Client: What surface does this nanobody cover on its target, a PilZ domain-containing protein from Brevundimonas?

The target sequence is: MSAAEDPPPDPRRRPRPRVAVSGQIVHGLHREVLDVVVRNLTGGGAKVRLLAPNRMQVTGPIVLRLPSGDHRGVVAWQSGHEVGVKFDPPQG

The starting binder is: EVQLVESGGRLVRTGGSLRLSCAASGDIFSISDMGWFRQAPGKEREVVAEINVASGSTWHADFVKGRFTISRDNAKNTVYLQMNSLKPEDTAVYYCAALARTSSGPWKIHWGQGTQVTVSS

Predicted structure:
Amino acid sequence: MSAAEDPPPDPRRRPRPRVAVSGQIVHGLHREVLDVVVRNLTGGGAKVRLLAPNRMQVTGPIVLRLPSGDHRGVVAWQSGHEVGVKFDPPQG
Amino acid sequence: EVQLVESGGRLVRTGGSLRLSCAASGDIFSISDMGWFRQAPGKEREVVAEINVASGSTWHADFVKGRFTISRDNAKNTVYLQMNSLKPEDTAVYYCAALARTSSGPWKIHWGQGTQVTVSS
């Protein structure tokens, strides 16, 4: 029995993550396309999860393609399949 | 502006080897990737190989895998393409490319002038 038993689930929460938006990262000179799920999206950036079966290294500038539109940006960090993207400023 | 200077293209026989070099210079704030493209007469430019500067990871197109190897000199912003077992189908202008930004500009692909590789039977 765990000593740190969690409280009952909040009935407003679903079993799956709160964001299930699918998207793609396009990166590099050969324009590799990697499928992702958005974990968090703000005006300044995104946290996404790579869906590839093997962990892939993504660095430098990318385009995050979403149903709502494309976001140019750069990889800020990566931890395993999780990638943080910082979007380019809207006015340079 | 960013300048890419290729060298090493020449005429070689089928089965021969050749090494291309590319040095990046000028107003370079950051480079994420460098690589090689080629364009044969009447064909679209196609990516041949790429190296990620931060990780050192490489990628090669299937049509050159096992024959061509990209590498980089970390100290000089210089990349190389070692080309072995050359075939007439490898005849093309080879272009160096860098995904880079200047101090005041956006990320974009910067291109060299191209170097001709001709593989004869």
């Amino acid at each position: 029995m765990s000593a740190a038993e969690d409280p009952p689930p909040d009935p407003r929460r679903r079993p799956r993550p709160r964001v299930a938006v699918s998207g793609q990262i396009v990166h590099g000179l050969h324009r590799e396309v990697l499928d992702v799920v958005v974990r968090n999206l703000t005006g300044g950036g995104a946290k996404v999860r790579l869906l590839a079966p093997n962990r892939m290294q993504v660095t430098g500038p990318i385009v995050l393609r979403l149903p709502s539109g494309d976001h140019r940006g750069v990889v800020a960090w990566q931890s395993g399949h999780e990638v943080g993207v910082k979007f380019d400023p809207p006015q340079g | 502006e960013v300048q890419l200077v290729e060298s090493g293209g020449r005429l070689v026989r089928t089965g021969g080897s050749l090494r291309l070099s590319c040095a990046a210079s000028g107003d370079i704030f950051s480079i994420s990737d460098m690589g090689w493209f080629r364009q044969a007469p009447g064909k679209e430019r196609e990516v041949v190989a790429e190296i990620n500067v931060a990780s050192g990871s490489t990628w090669h197109a299937d049509f050159v895998k096992g024959r061509f190897t990209i590498s980089r000199d970390n100290a000089k912003n210089t990349v190389y393409l070692q080309m072995n077992s050359l075939k007439p189908e490898d005849t093309a202008v080879y272009y160096c490319a860098a995904l880079a930004r200047t101090s005041s500009g956006p990320w974009k692909i910067h291109w060299g002038q191209g170097t001709q590789v001709t593989v004869s039977s």

Consultant: Mainly a loop bearing the target's Gly28, Leu29 and His30, along with Pro61 and Val74 on its strands. Numbering runs sequentially along each chain, with no antibody scheme. All structures and outcomes here are computed, not measured.

Client: The binder's Trp59, in CDR2, rests against the target's His30. Does tryptophan 59 to glutamine make this a better binder?

Consultant: No, it is predicted to be far worse than the start, our running best. Glutamine still reaches His30, and the binder's Glu50 gains packing there, but a flexible amide probably cannot replace a broad aromatic face.

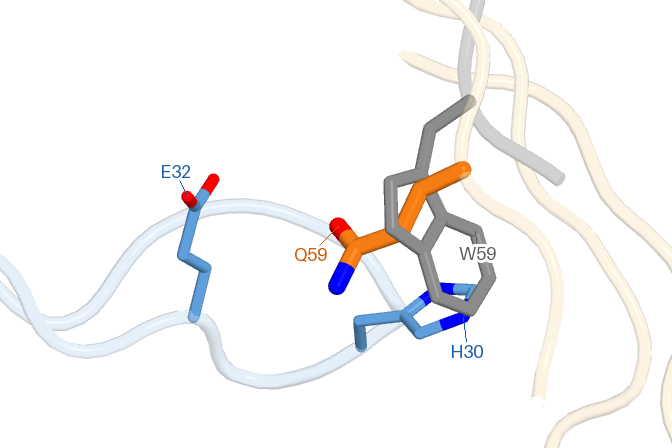
Tryptophan 59 to glutamine, with the old side chain gray, the new one orange, and the target's His30 and Glu32 blue. Each close-up shows one of several predicted models, with close polar atoms joined by dashes; the text counts only contacts that most of the models share.

Client: Trp107, in CDR3, lies on the target's Pro61 and Val74. After tryptophan 107 to asparagine, how well does it bind?

Consultant: Probably far less well. The mutant has no reliable predicted pose, perhaps because a small polar residue leaves that hydrophobic patch uncovered.

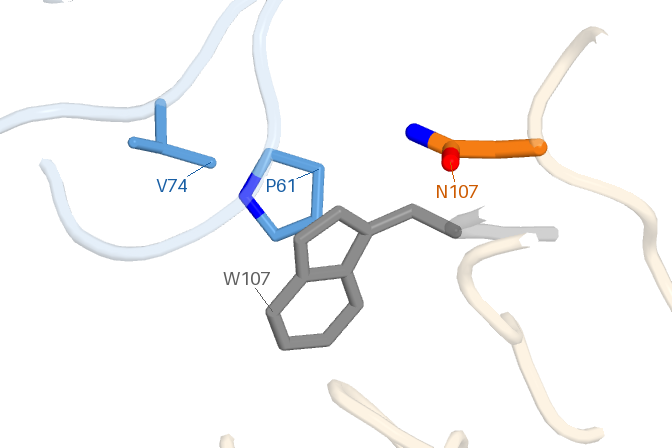
Tryptophan 107 to asparagine, beside the target's Pro61 and Val74.

Client: Gly35, in CDR1, just grazes the target's Leu29. Can glycine 35 to phenylalanine be regarded as beneficial?

Consultant: No, it is modelled as highly detrimental, with no convincing placement on the target. The binder's Asp33, Phe37, Glu50, Ala97 and Ile109 already surround Leu29, so an added ring probably takes the space the leucine needs.

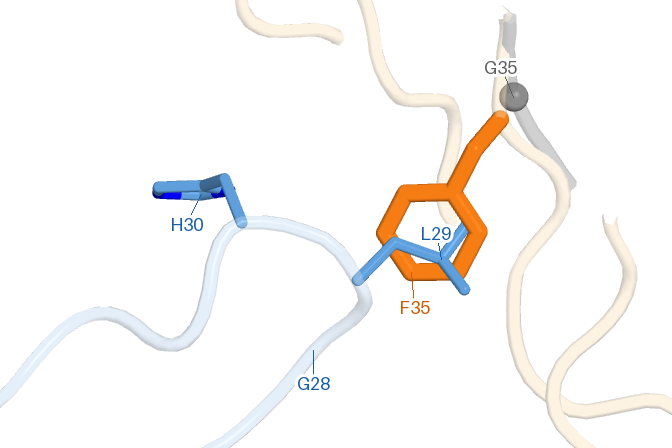
Glycine 35 to phenylalanine, laid onto the earlier pose by the target's Gly28, Leu29 and His30.

Client: Back to the binder's Trp59, against the target's His30. Does tryptophan 59 to serine improve things?

Consultant: No, predicted binding is far worse, and the pose becomes uncertain. Serine is presumably too short to cover the histidine.

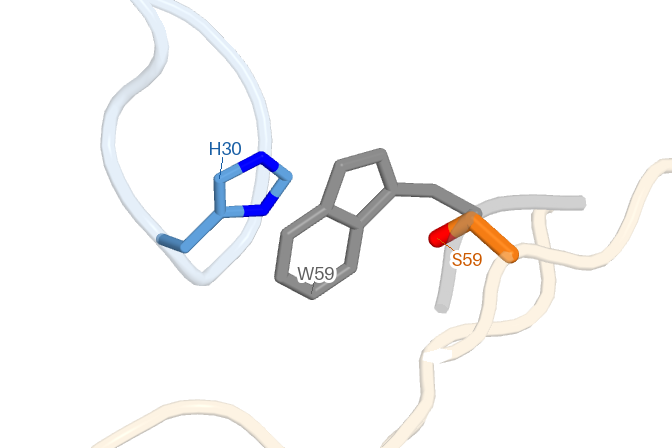
Tryptophan 59 to serine, beside the target's His30.

Client: Glu50, in CDR2, contacts the target's Gly28 and Leu29, and hydrogen-bonds to the backbone of Leu29 and His30 and to the His30 side chain. How is binding after glutamate 50 to methionine?

Consultant: It is expected to be far weaker, and no dependable pose emerges. Methionine has similar reach but lacks the carboxylate, which suggests those hydrogen bonds anchor the loop.

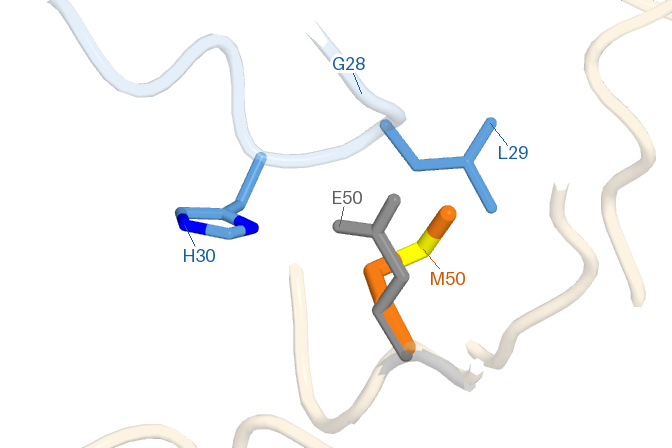
Glutamate 50 to methionine, laid onto the earlier pose by the target's Gly28, Leu29 and His30.

Client: Leu99, in CDR3, sits against the target's Gly28 and Pro61. Is leucine 99 to tyrosine beneficial for engaging the target?

Consultant: No, it is predicted to be detrimental. Tyrosine keeps Pro61 but trades Gly28 for Leu29. Its larger, flatter side chain may fit this space less neatly.

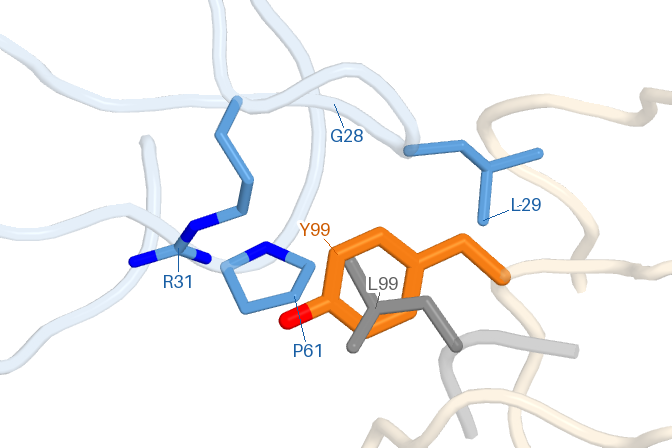
Leucine 99 to tyrosine, among the target's Gly28, Leu29, Arg31 and Pro61.

Client: Asn52, in CDR2, has no consistent contact with the target. Does asparagine 52 to histidine make a better binder?

Consultant: Yes, in the predictions it does, and this mutant becomes the running best. His52 only brushes the target's His27, so the contacts do not explain the gain.

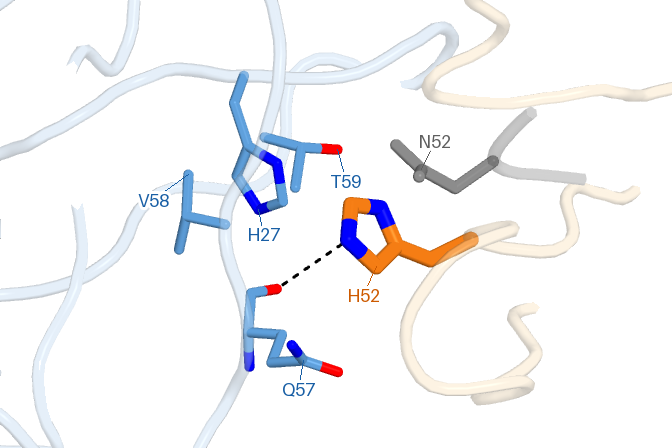
Asparagine 52 to histidine, near the target's His27, Gln57, Val58 and Thr59.

Client: With His52 carried forward, consider Asp33 in CDR1, which leans on the target's Leu29. After aspartate 33 to glutamate, how well does it bind?

Consultant: Probably far less well, as modelled. Glu33 touches the target's Gly28 and Leu29 and hydrogen-bonds to the Leu29 backbone, but the pose shifts. Some contacts appear elsewhere, while the binder's Glu50 loses the target's Gly28, and Trp107 loses Gly60. The extra carbon may push the binder out of register, costing more than a hydrogen bond repays.

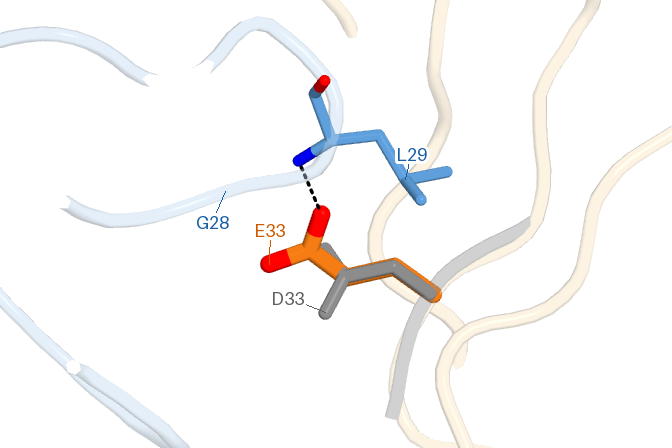
Aspartate 33 to glutamate by the target's Gly28 and Leu29, with the old binder laid onto the new pose.

Client: The binder's Glu50 hydrogen-bonds to the target's Leu29 and His30. Can glutamate 50 to tyrosine be considered helpful?

Consultant: No, it is computed to be very harmful, leaving no trustworthy pose. Like methionine, tyrosine probably cannot reproduce the carboxylate's hydrogen bonds, and its ring may also crowd the loop.

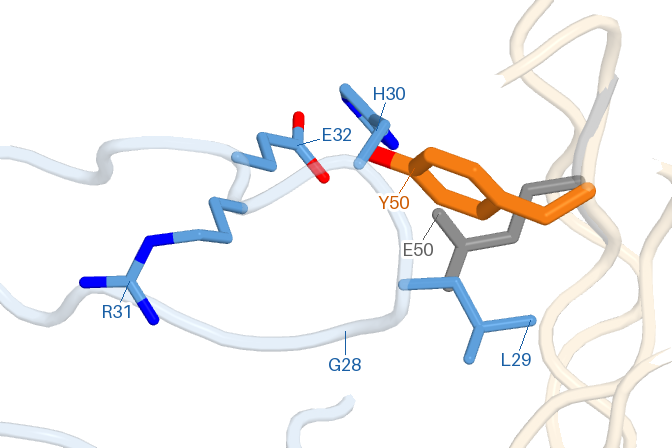
Glutamate 50 to tyrosine, laid onto the earlier pose by the target's Gly28 through Glu32.

Client: And the binder's Asp33, next to the target's Leu29: does aspartate 33 to tryptophan give a better binder?

Consultant: No, a far worse one is predicted, with its placement unresolved. Both replacements are larger than aspartate, which suggests there is little spare room here.

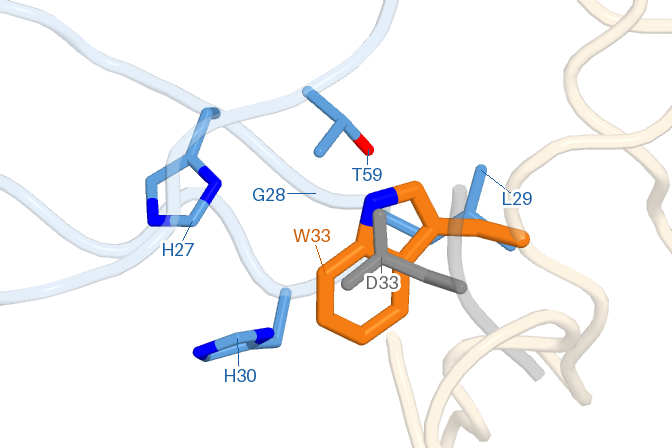
Aspartate 33 to tryptophan, near the target's His27 through His30 and Thr59.

Client: Ser55, in CDR2, scarcely reaches the target's Gln57. How does binding fare after serine 55 to arginine?

Consultant: It is expected to weaken. Arginine settles against Gln57 and the pose shifts. The binder's His52 gains a hydrogen bond to the target's Thr59, and its Leu99 and Arg101 reach the target's Leu29 and Val74 respectively, while Trp107 loses Gly60. The displacement may outweigh those additions.

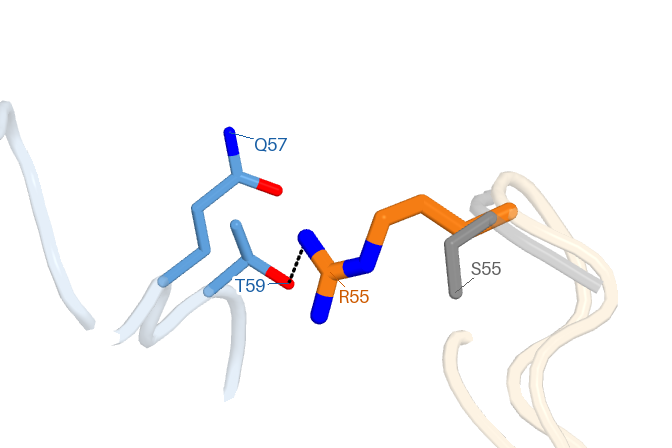
Serine 55 to arginine by the target's Gln57 and Thr59, with the old binder laid onto the new pose.

Client: At that same light contact with the target's Gln57, is serine 55 to methionine beneficial?

Consultant: No, it is modelled as detrimental. Methionine also lies against Gln57, and again the pose moves, with the binder's Leu99 gaining the target's Leu29 and Trp107 losing Gly60. Since charged and neutral replacements behave alike, length is the likelier problem.

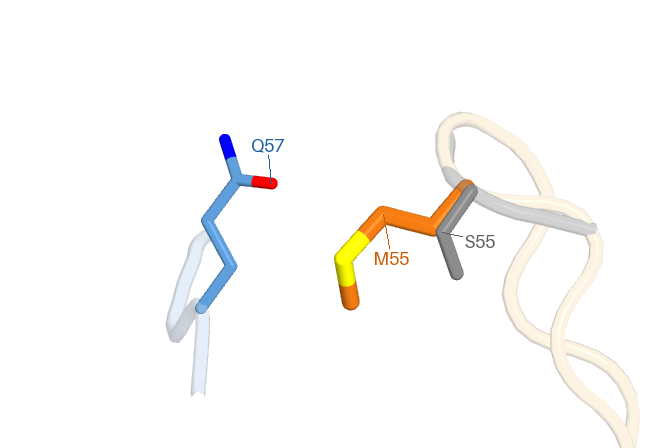
Serine 55 to methionine by the target's Gln57, with the old binder laid onto the new pose.

Client: Ser32, in CDR1, skims the target's Thr59, Gly60 and Pro61. Does serine 32 to asparagine improve the binder?

Consultant: Yes, it is predicted to, so the running best now carries Asn32 and His52. Asparagine nestles against Thr59 and hydrogen-bonds to both its backbone and its side chain. The binder's His52 also gains a hydrogen bond to Thr59, although Trp107 loses the target's Gly60. The amide seems to have the reach to pair with polar groups that serine misses.

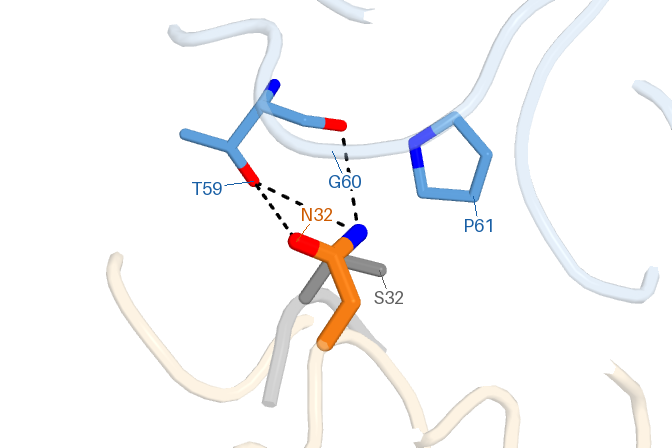
Serine 32 to asparagine, beside the target's Thr59, Gly60 and Pro61.

Client: In this running best, Leu99 rests on the target's Pro61. After leucine 99 to isoleucine, how well does it bind?

Consultant: Far less well, according to the prediction. Isoleucine touches the target's Gly28 and Leu29 as well as Pro61, while the binder's His52 loses its contact with the target's Gln57. Branching nearer the backbone may disturb the fit, but the contacts do not account for so large a drop.

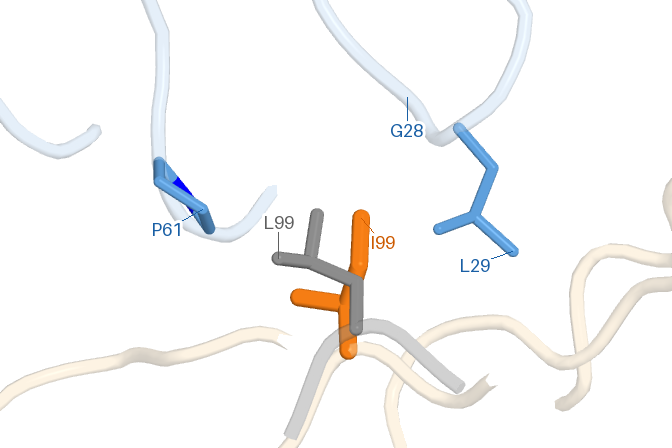
Leucine 99 to isoleucine, beside the target's Gly28, Leu29 and Pro61.

Client: For that same leucine on the target's Pro61, can leucine 99 to asparagine be regarded as beneficial?

Consultant: No, it is expected to be detrimental. Asparagine makes only glancing contact with the target's Leu29 and Pro61, and the binder's Ala97 comes away from Leu29. A polar amide probably suits these nonpolar neighbours poorly.

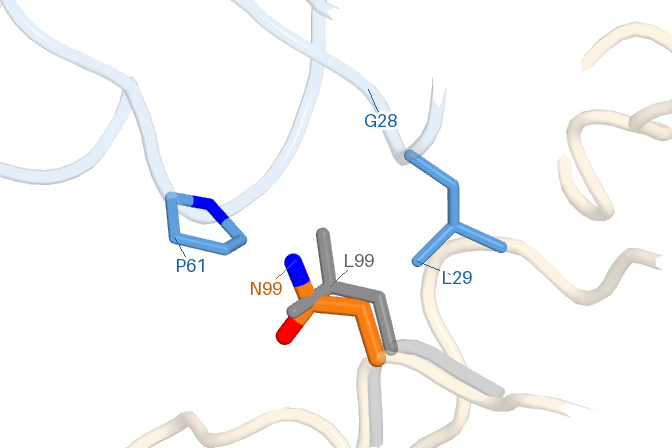
Leucine 99 to asparagine, beside the target's Gly28, Leu29 and Pro61.

Client: The binder's Trp107 also covers the target's Pro61. Does tryptophan 107 to proline make a better binder?

Consultant: No, it is computed to be far worse, with no credible pose. As with asparagine, the broad ring is gone, and proline may also bend CDR3 out of shape.

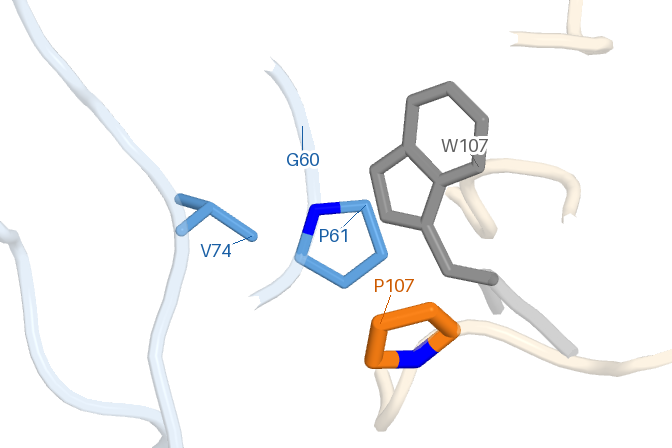
Tryptophan 107 to proline, laid onto the earlier pose by the target's Gly60, Pro61 and Val74.

Client: The binder's Trp59 still lies against the target's His30. How is binding after tryptophan 59 to asparagine?

Consultant: Probably far weaker, and the predicted pose is unreliable. Together with glutamine and serine, this suggests that smaller polar residues cannot supply the surface His30 needs.

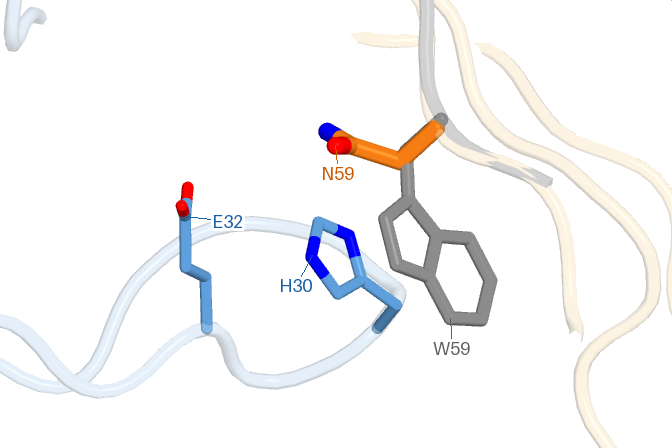
Tryptophan 59 to asparagine, laid onto the earlier pose by the target's His30 and Glu32.

Client: Which design is best overall?

Consultant: The one combining asparagine 52 to histidine with serine 32 to asparagine. It is predicted to bind far better than the start, and its interface is modelled with confidence.

Its sequence is: EVQLVESGGRLVRTGGSLRLSCAASGDIFSINDMGWFRQAPGKEREVVAEIHVASGSTWHADFVKGRFTISRDNAKNTVYLQMNSLKPEDTAVYYCAALARTSSGPWKIHWGQGTQVTVSS

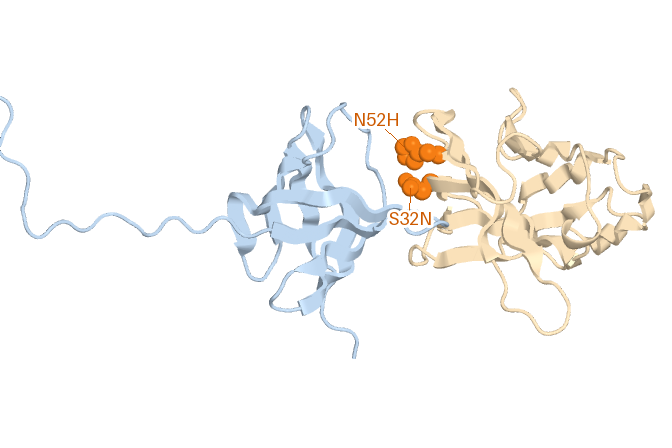
The whole final complex, with the target pale blue, the binder pale orange, and the side chains that differ from the start as orange spheres.

Client: So what does this target want from a binder?

Consultant: The predictions favor a close fit around the target's Leu29 and His30. The binder's Asp33, Phe37, Ala97 and Ile109 enclose the leucine, with Gly35 apparently leaving it room. Val47 and the aromatic Trp59 flank the histidine, and the Glu50 carboxylate hydrogen-bonds to the loop. The framework residues, Ala97 and Ile109 are never varied, so their roles rest on modelled contacts alone. Over the target's Pro61, the preference is for hydrophobic cover from Trp107 and Leu99, where even isoleucine is a poor substitute.

The predicted gains come where the starting binder makes little contact: medium-sized polar side chains, Asn32 and His52, end up hydrogen-bonding to the target's Thr59. The predictions argue against added bulk at binder positions 33 and 35, long side chains at 55, and giving up Glu50 or either interface tryptophan. They also caution against judging by new contacts alone, since every mutant that gains them by shifting the pose fares worse.